The target is a PIN domain-containing protein from Candidatus Collierbacteria.

Target sequence: MVADKQLEFIVDSSVFIAYLLPDETLPHSITSVINKFIKNQADFIAPTILKYEIGNALKSSVKQKRVEAAEALEIFETFLEFPIHFLSPNYSKTLQLSIQHNLTFYDASYLCLAQEKKVKLLTLDKKLLACLPK

Starting nanobody, numbered sequentially along the chain: DVQLQESGGGLVQAGGSLRLSCAASGSILSLAAIGWWRQAPGKEREFVARIDFVGSIKLADSVKGRFTISIDSAENTLALQMNRLKPEDTAVYYCFAYAGGSYWGQGTQVTVSS

Backbone model:
Amino acid sequence: MVADKQLEFIVDSSVFIAYLLPDETLPHSITSVINKFIKNQADFIAPTILKYEIGNALKSSVKQKRVEAAEALEIFETFLEFPIHFLSPNYSKTLQLSIQHNLTFYDASYLCLAQEKKVKLLTLDKKLLACLPK
Amino acid sequence: DVQLQESGGGLVQAGGSLRLSCAASGSILSLAAIGWWRQAPGKEREFVARIDFVGSIKLADSVKGRFTISIDSAENTLALQMNRLKPEDTAVYYCFAYAGGSYWGQGTQVTVSS
Repeated sequence: MVADKQLEFIVDSSVFIAYLLPDETLPHSITSVINKFIKNQADFIAPTILKYEIGNALKSSVKQKRVEAAEALEIFETFLEFPIHFLSPNYSKTLQLSIQHNLTFYDASYLCLAQEKKVKLLTLDKKLLACLPK
Repeated sequence: DVQLQESGGGLVQAGGSLRLSCAASGSILSLAAIGWWRQAPGKEREFVARIDFVGSIKLADSVKGRFTISIDSAENTLALQMNRLKPEDTAVYYCFAYAGGSYWGQGTQVTVSS
């Protein structure tokens, strides 16, 4: 029996913010993965905090006049329709990783999910990148 | 980069219909979302409609029941069918897309006379 395994990635807010805002840049390797997601060739997984992080980043972008309020709302509603698989990490392990790597609890939740699911974490955050295997 | 070009605007009597088209330089099926905004003179840009890559459609409340958005994948175009047009629909209509940033066309004028 032959079964195609769907590619899976944990994706954090830094990637989505850079993808959704007009004045951000993405590395080609990250853009390639997002294109697979759009073509239903990859699944994206995240902790539920991602929604709050995106909302806060869009609110900040309006304050900084990078986007207008109506546009930020449409960007957010478009993001909310993305078929992301939202999961909760083990919270005790998340705290352990937060202390071990000197990460915020929120950033550690992405690392924890990536370890639990044994899938690659896509991030532009330098602190998270430093925690990933080479 | 995605290049977007609108067509199909014009002058129409109230109650009439128009069909707008938006051509994209790359495959529309590779875009995260594609849709329409409009801007009437002296007003801020206003959302009209979008379709995203999972096929989910959103229409602004002001156009529900009158406007239909669709993709012709064979022609690689986005369409906006506008029925029962009102003078309040008079605006420049912009095609927009999300694909690693937001991209906009130059706009097409729609004028609805009473």

All structures here are computer models, and every effect on binding is predicted from them rather than measured.

What happens when the binder's CDR3 loop gains one methyl group, through Ser102Thr? The replacement is predicted to be beneficial, and this mutant becomes the running best. Serine grazes the target's Pro22, whereas threonine grazes its Leu20. Such faint contacts do not explain the gain, though a branched side chain might help steady the loop.

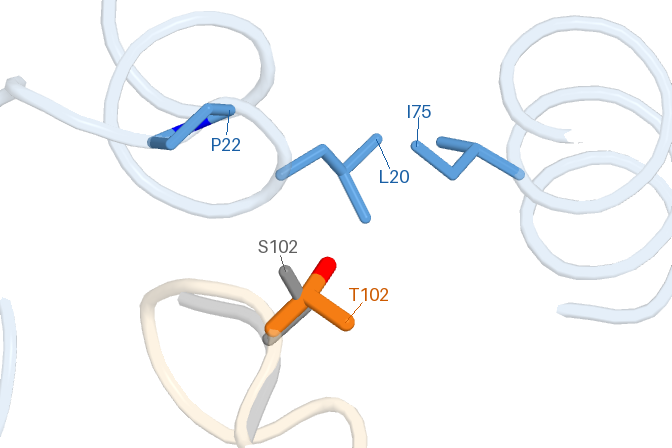
Ser102Thr, with the old side chain in gray, the new one in orange and target residues Leu20, Pro22 and Ile75 in blue. The close-ups each come from a single predicted structure, whose polar contacts are dashed; some don't hold up in repeat predictions, and the text doesn't count them.

What should we expect from Arg50Asn and Ser56Glu together, both in CDR2? The pair is predicted to be strongly deleterious and is set aside. In the running best, Arg50 forms a salt bridge with the target's Glu74 and a hydrogen bond to its Thr78, while Ser56 lies at the edge of its Glu81. The mutant cannot be placed reliably on the target. Removing a positive charge and adding a negative one probably suits this acidic helix poorly, but we cannot divide the blame.

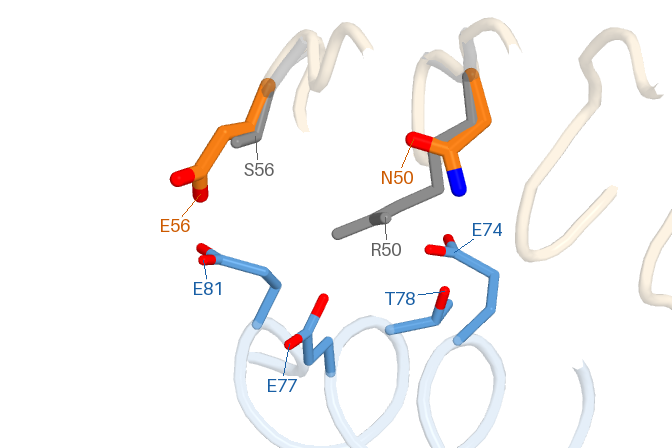
Arg50Asn and Ser56Glu laid onto the earlier design's pose, with target residues Glu74, Glu77, Thr78 and Glu81.

How does the binder respond when Val54Ala shortens a CDR2 side chain? The effect is predicted to be deleterious, so valine stays. Valine rests against Pro83 in a target loop, and alanine finds no lasting contact. The likely cost is a small patch of hydrophobic packing on the proline ring.

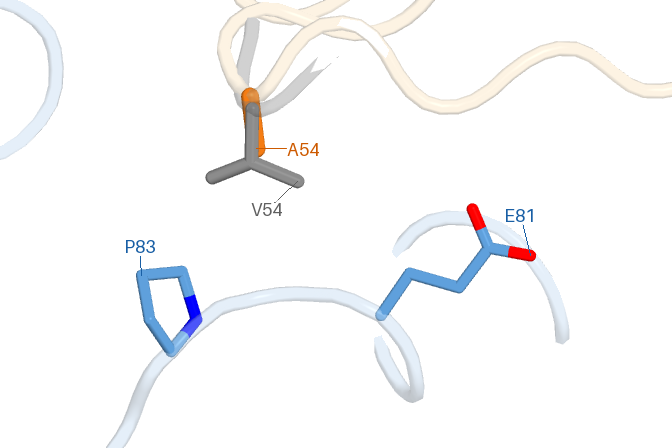
Val54Ala beside target residues Glu81 and Pro83.

And if Gly101Ile puts a side chain where CDR3 has none? This mutant is predicted to be strongly deleterious, and the running best stands. The glycine backbone hydrogen-bonds to the backbone of the target's Tyr19; with isoleucine, no dependable binding arrangement emerges. Glycine permits close approaches and unusual backbone angles, and the loop may need that freedom to make its bond.

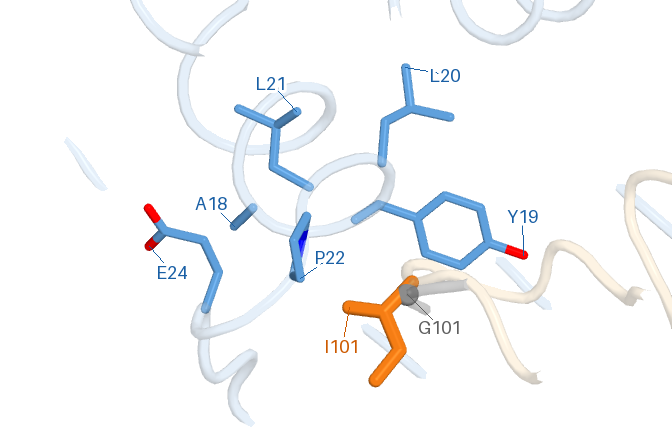
Gly101Ile superimposed on the earlier design's pose, with target residues Ala18 through Pro22 and Glu24.

Where do Ser56Arg in CDR2 and Tyr98Leu in CDR3 take us? Together they are predicted to be neutral, and neither is carried forward. Arg56 goes beyond serine's light touch, lying along the target's Glu81 and hydrogen-bonding to its backbone. Leu98 keeps tyrosine's contact with target Thr78 but trades Ile75 for Leu20, and the binder's Trp104 now meets target Glu71. The two replacements may offset each other, or each may matter little. New contacts alone do not guarantee a better design.

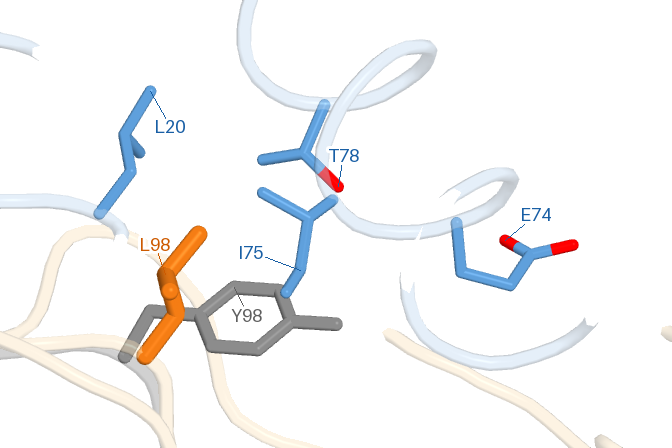
Tyr98Leu among target residues Leu20, Glu74, Ile75 and Thr78.

What about Ser56Asp on its own? It is predicted to be deleterious and is dropped. Where the uncharged serine merely brushes the target's Glu81, aspartate brings one carboxylate close to another, so repulsion is a reasonable explanation. The binder's Arg50 also stops packing against target Thr78, which may add to the cost.

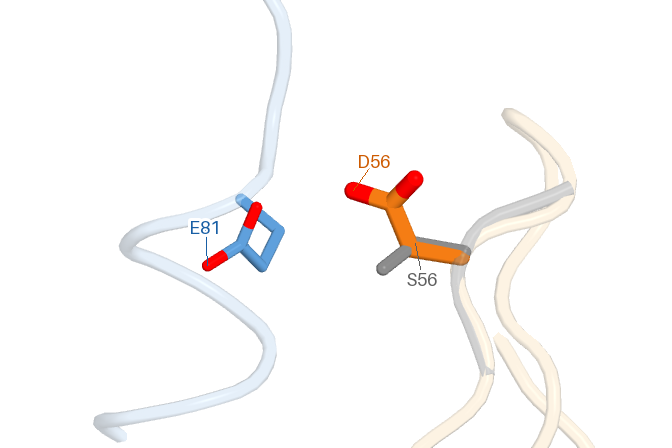
Ser56Asp next to target residue Glu81.

How would you judge Ser30Ile in CDR1 combined with Phe53Pro in CDR2? The combination is predicted to be strongly deleterious, leaving the running best unchanged. Ser30 only skims the target's Ile38 and Lys39, but Phe53 nestles into a hydrophobic patch made of target residues Phe37, Ile38, Phe82 and Pro83. The mutant yields no trustworthy complex. Proline removes the aromatic ring and constrains the backbone, making it the natural suspect, although its effect is not isolated here.

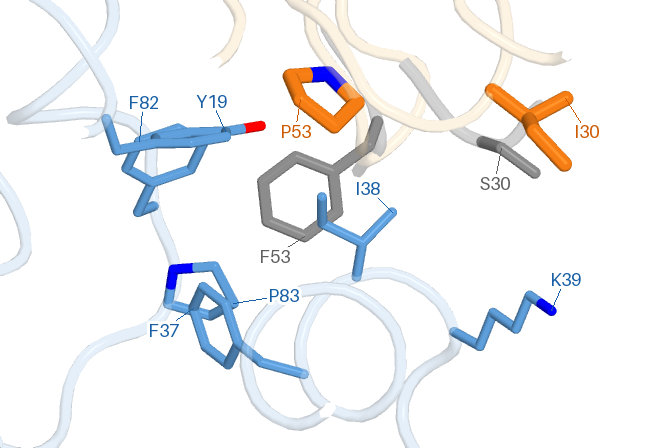
Phe53Pro and Ser30Ile with target residues Tyr19, Phe37, Ile38, Lys39, Phe82 and Pro83.

What follows from pairing Arg50Tyr with Tyr98His? This mutant is predicted to be strongly deleterious and is not kept. Its position on the target is too uncertain for us to read new contacts. Tyrosine cannot reproduce the salt bridge from Arg50 to target Glu74, and histidine offers a smaller, more polar ring where Tyr98 leans on target Ile75 and Thr78. Either change could contribute.

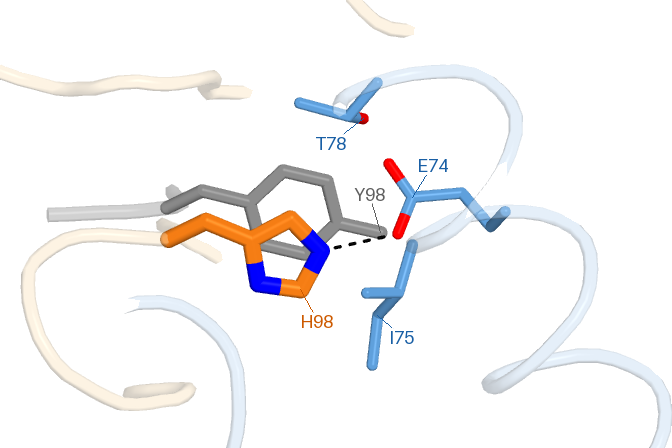
Tyr98His near target residues Glu74, Ile75 and Thr78.

Back in CDR3, what does Thr102Ala do? Alanine is predicted to be deleterious, so threonine remains. The new side chain settles against the target's Pro22, whereas threonine hardly reaches its Leu20, so the contacts do not account for the result. Threonine outperforms both serine and alanine, which would fit a role for its branched shape in holding the loop.

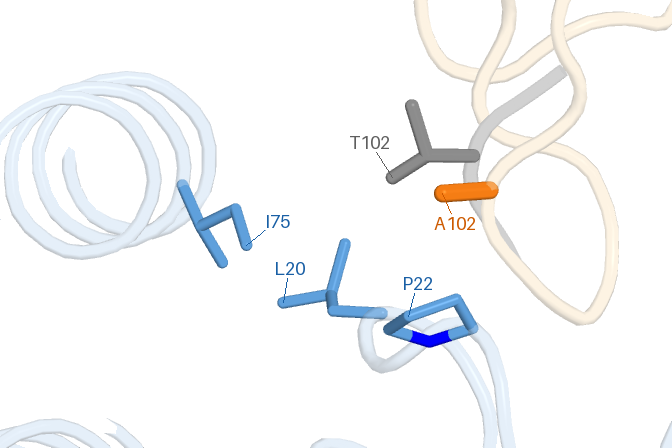
Thr102Ala with target residues Leu20, Pro22 and Ile75.

How do Ser30Ala and Phe53Leu fare as a pair? They are predicted to be strongly deleterious, and both are discarded. No convincing bound structure is found. Leucine is hydrophobic, but it may lack the broad, flat surface with which Phe53 covers the target patch around Phe37 and Phe82. Still, both mutants at binder position 53 also alter Ser30, at the fringe of target Ile38 and Lys39, so the case for the ring remains an inference.

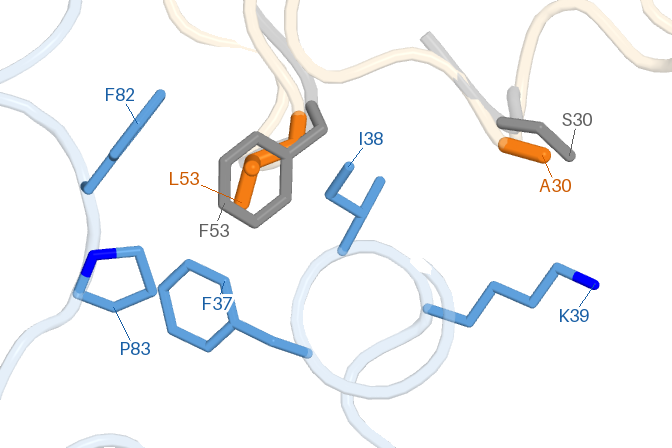
Phe53Leu and Ser30Ala with target residues Phe37, Ile38, Lys39, Phe82 and Pro83.

What, then, if position 30 changes alone, as Ser30Arg? The replacement is predicted to be strongly deleterious, and serine is retained. In place of serine's glancing contact, arginine presses against the target's Lys39, bringing two positive charges together. Repulsion probably outweighs the added packing. A residue with little contact can evidently matter a great deal, which is further reason for caution about the paired mutants that alter Ser30.

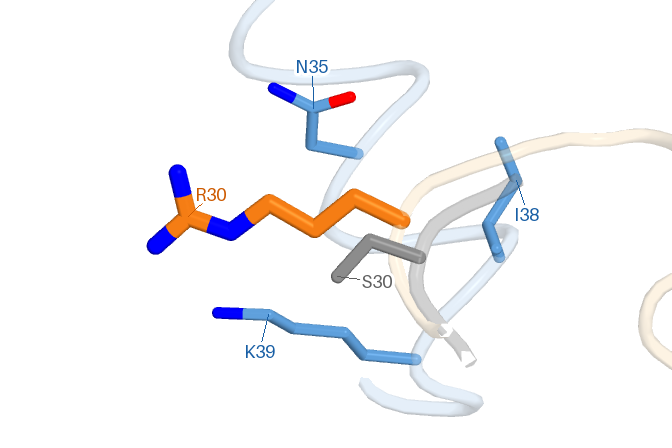
Ser30Arg beside target residues Asn35, Ile38 and Lys39.

What does a hydrophobic side chain do in CDR2 when we make Ser56Ile? It is predicted to be beneficial, and Ile56 joins Thr102 in the running best. Isoleucine packs against the target's Glu81, which serine scarcely reaches. Glutamate has a short hydrocarbon stem as well as a charged tip, and isoleucine plausibly uses that surface without the repulsion that aspartate brings.

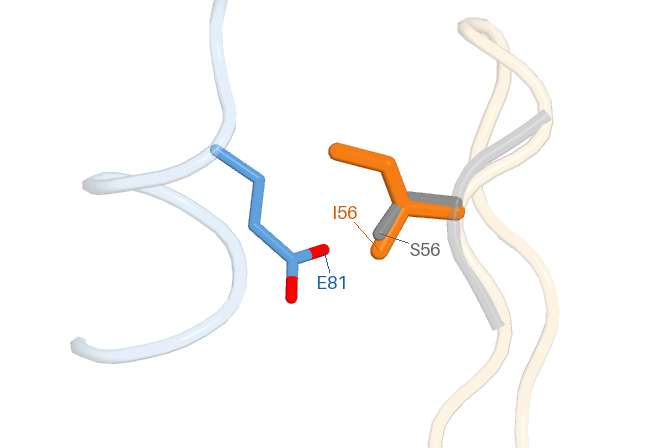
Ser56Ile next to target residue Glu81.

Which way do Leu31Phe in CDR1 and Tyr98Ile in CDR3 move the design? The pair is predicted to be beneficial, and both replacements enter the running best. Phe31 retains leucine's slight contact with target Ile38 and also brushes Tyr19. Ile98 preserves tyrosine's packing on target Ile75 and Thr78 while extending it to Tyr19.

Elsewhere, the binder's Trp104 comes to rest on target Glu71, and its Glu44 is no longer close to the like-charged target Glu68, although its Arg50 loses packing on target Thr78. A compact hydrophobic residue at 98 may let the surfaces fit more closely, but neither replacement can claim the gain alone.

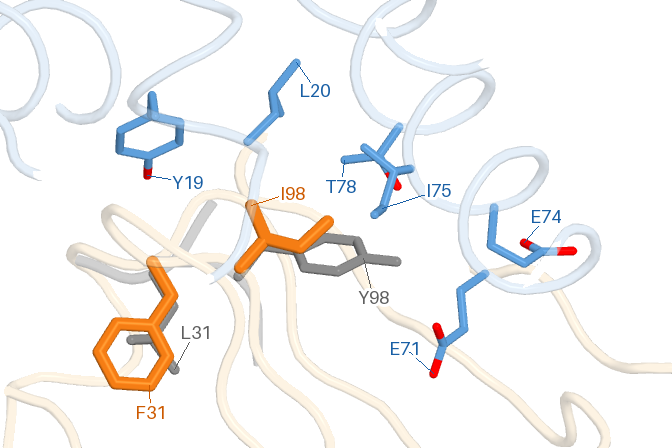
Tyr98Ile and Leu31Phe with target residues Tyr19, Leu20, Glu71, Glu74, Ile75 and Thr78.

What is your forecast for Arg50Glu with Ile56Thr? This mutant is predicted to be strongly deleterious and goes no further. In the current running best, Arg50 forms salt bridges with the target's Glu74, Glu77 and Glu81, and Ile56 lies against Glu81. The mutant has no reliably modelled placement. A glutamate facing that acidic cluster would probably be repelled, and the smaller, more polar threonine may give up useful packing as well.

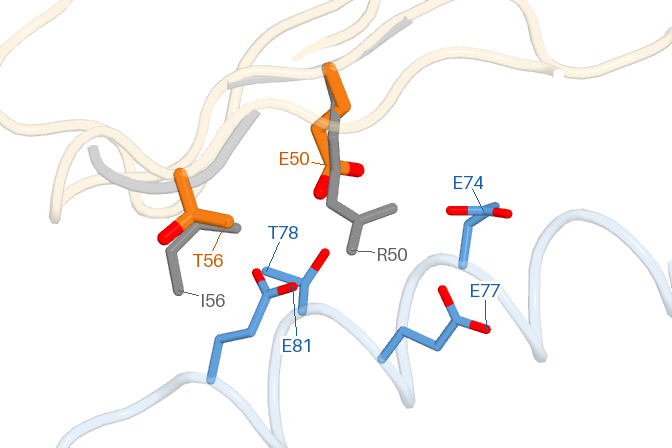
Arg50Glu and Ile56Thr laid onto the earlier design's pose, with target residues Glu74, Glu77, Thr78 and Glu81.

How does CDR2 take a much larger side chain, as in Val54Trp? The change is predicted to be strongly deleterious, so Val54 is kept. Tryptophan maintains the contact with target Pro83 and reaches Asn40 too, but the binder's Ile56 loses its packing on target Glu81. The bulky ring may disturb its neighbours' fit. With alanine also falling short, this position seems to favor a medium size.

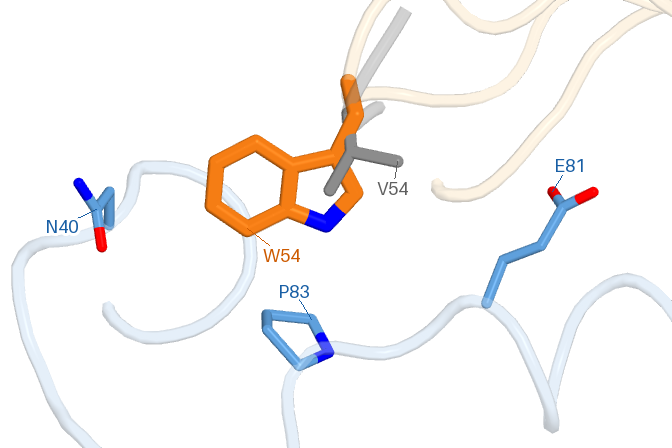
Val54Trp among target residues Asn40, Glu81 and Pro83.

What happens with Arg50Leu as the only replacement? It is predicted to be deleterious, and arginine stays. The salt bridges to target Glu74, Glu77 and Glu81 disappear, and the hydrogen bond to Thr78 gives way to a marginal touch. This mutant isolates position 50 and supports the value of its charged and polar contacts. The penalty is milder than in the paired mutants at this position, though their second replacements prevent a clean comparison.

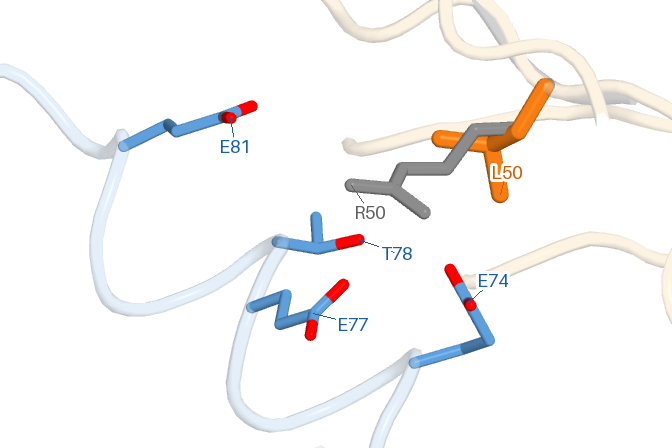
Arg50Leu facing target residues Glu74, Glu77, Thr78 and Glu81.

What does an aromatic ring bring to CDR3 in Gly101Tyr? The replacement is predicted to be strongly deleterious, and the running best is unchanged. Tyrosine lies against the target's Pro22, but the backbone hydrogen bond to Tyr19 is gone. The binder's Ile98 also parts from target Ile75, and its Trp104 from target Glu71, while its Asp52 gains contact with target Glu81. Taken with the isoleucine result, this suggests that bulk at 101 keeps the loop from seating properly.

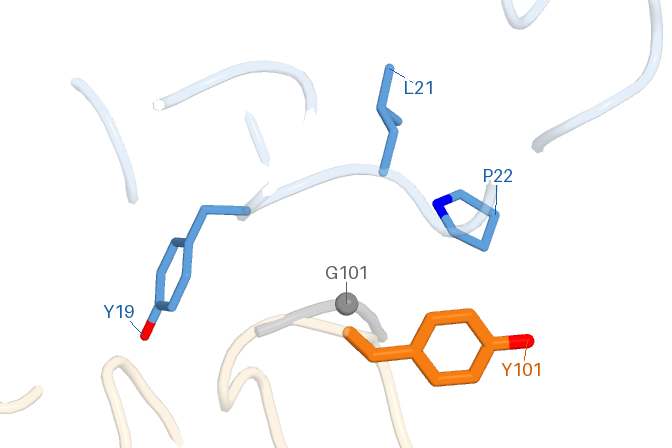
Gly101Tyr with target residues Tyr19, Leu21 and Pro22.

The best design overall carries Leu31Phe, Ser56Ile, Tyr98Ile and Ser102Thr. It is predicted to be far better than the starting nanobody, and its interface is modelled with confidence.

Final sequence: DVQLQESGGGLVQAGGSLRLSCAASGSILSFAAIGWWRQAPGKEREFVARIDFVGIIKLADSVKGRFTISIDSAENTLALQMNRLKPEDTAVYYCFAIAGGTYWGQGTQVTVSS

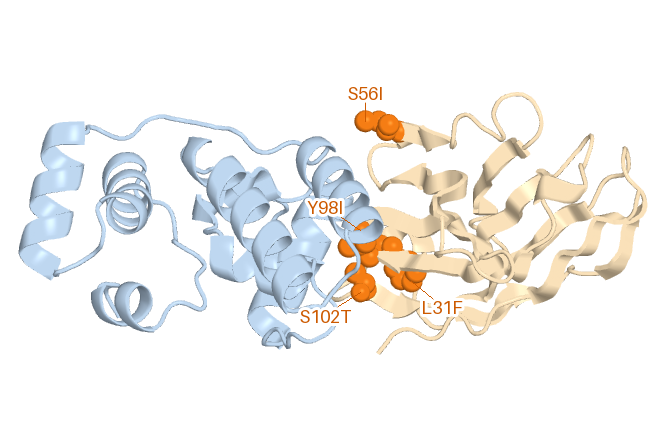
The whole final complex, with the target in pale blue, the binder in pale orange and the side chains that differ from the start as orange spheres.

So what does this target want from a binder? The predictions favor positive charge opposite its acidic helix, where the binder's Arg50 engages Glu74, Glu77 and Glu81. They favor moderately sized hydrophobic side chains nearby: Val54 on target Pro83, Ile56 on target Glu81 and, in company with Phe31, Ile98 on target Tyr19, Ile75 and Thr78. The binder's Phe53 appears to suit the hydrophobic patch around target Phe37 and Phe82, although it is never changed alone. In CDR3, the preference is for glycine at 101, with its backbone bond to target Tyr19, and threonine at 102.

Other binder residues support the modelled interface but go untested. Ala32 meets target Tyr19 and Phe82, Lys58 forms salt bridges with target Glu74 and Glu77, and the framework aromatics Trp37, Phe47 and Trp104 cover the target helix around Glu71 and Glu74.

The predictions argue against placing like charges together, whether an acid at binder position 56 or an arginine at 30. They also disfavor removing Arg50, making Val54 much smaller or larger, and adding bulk at Gly101.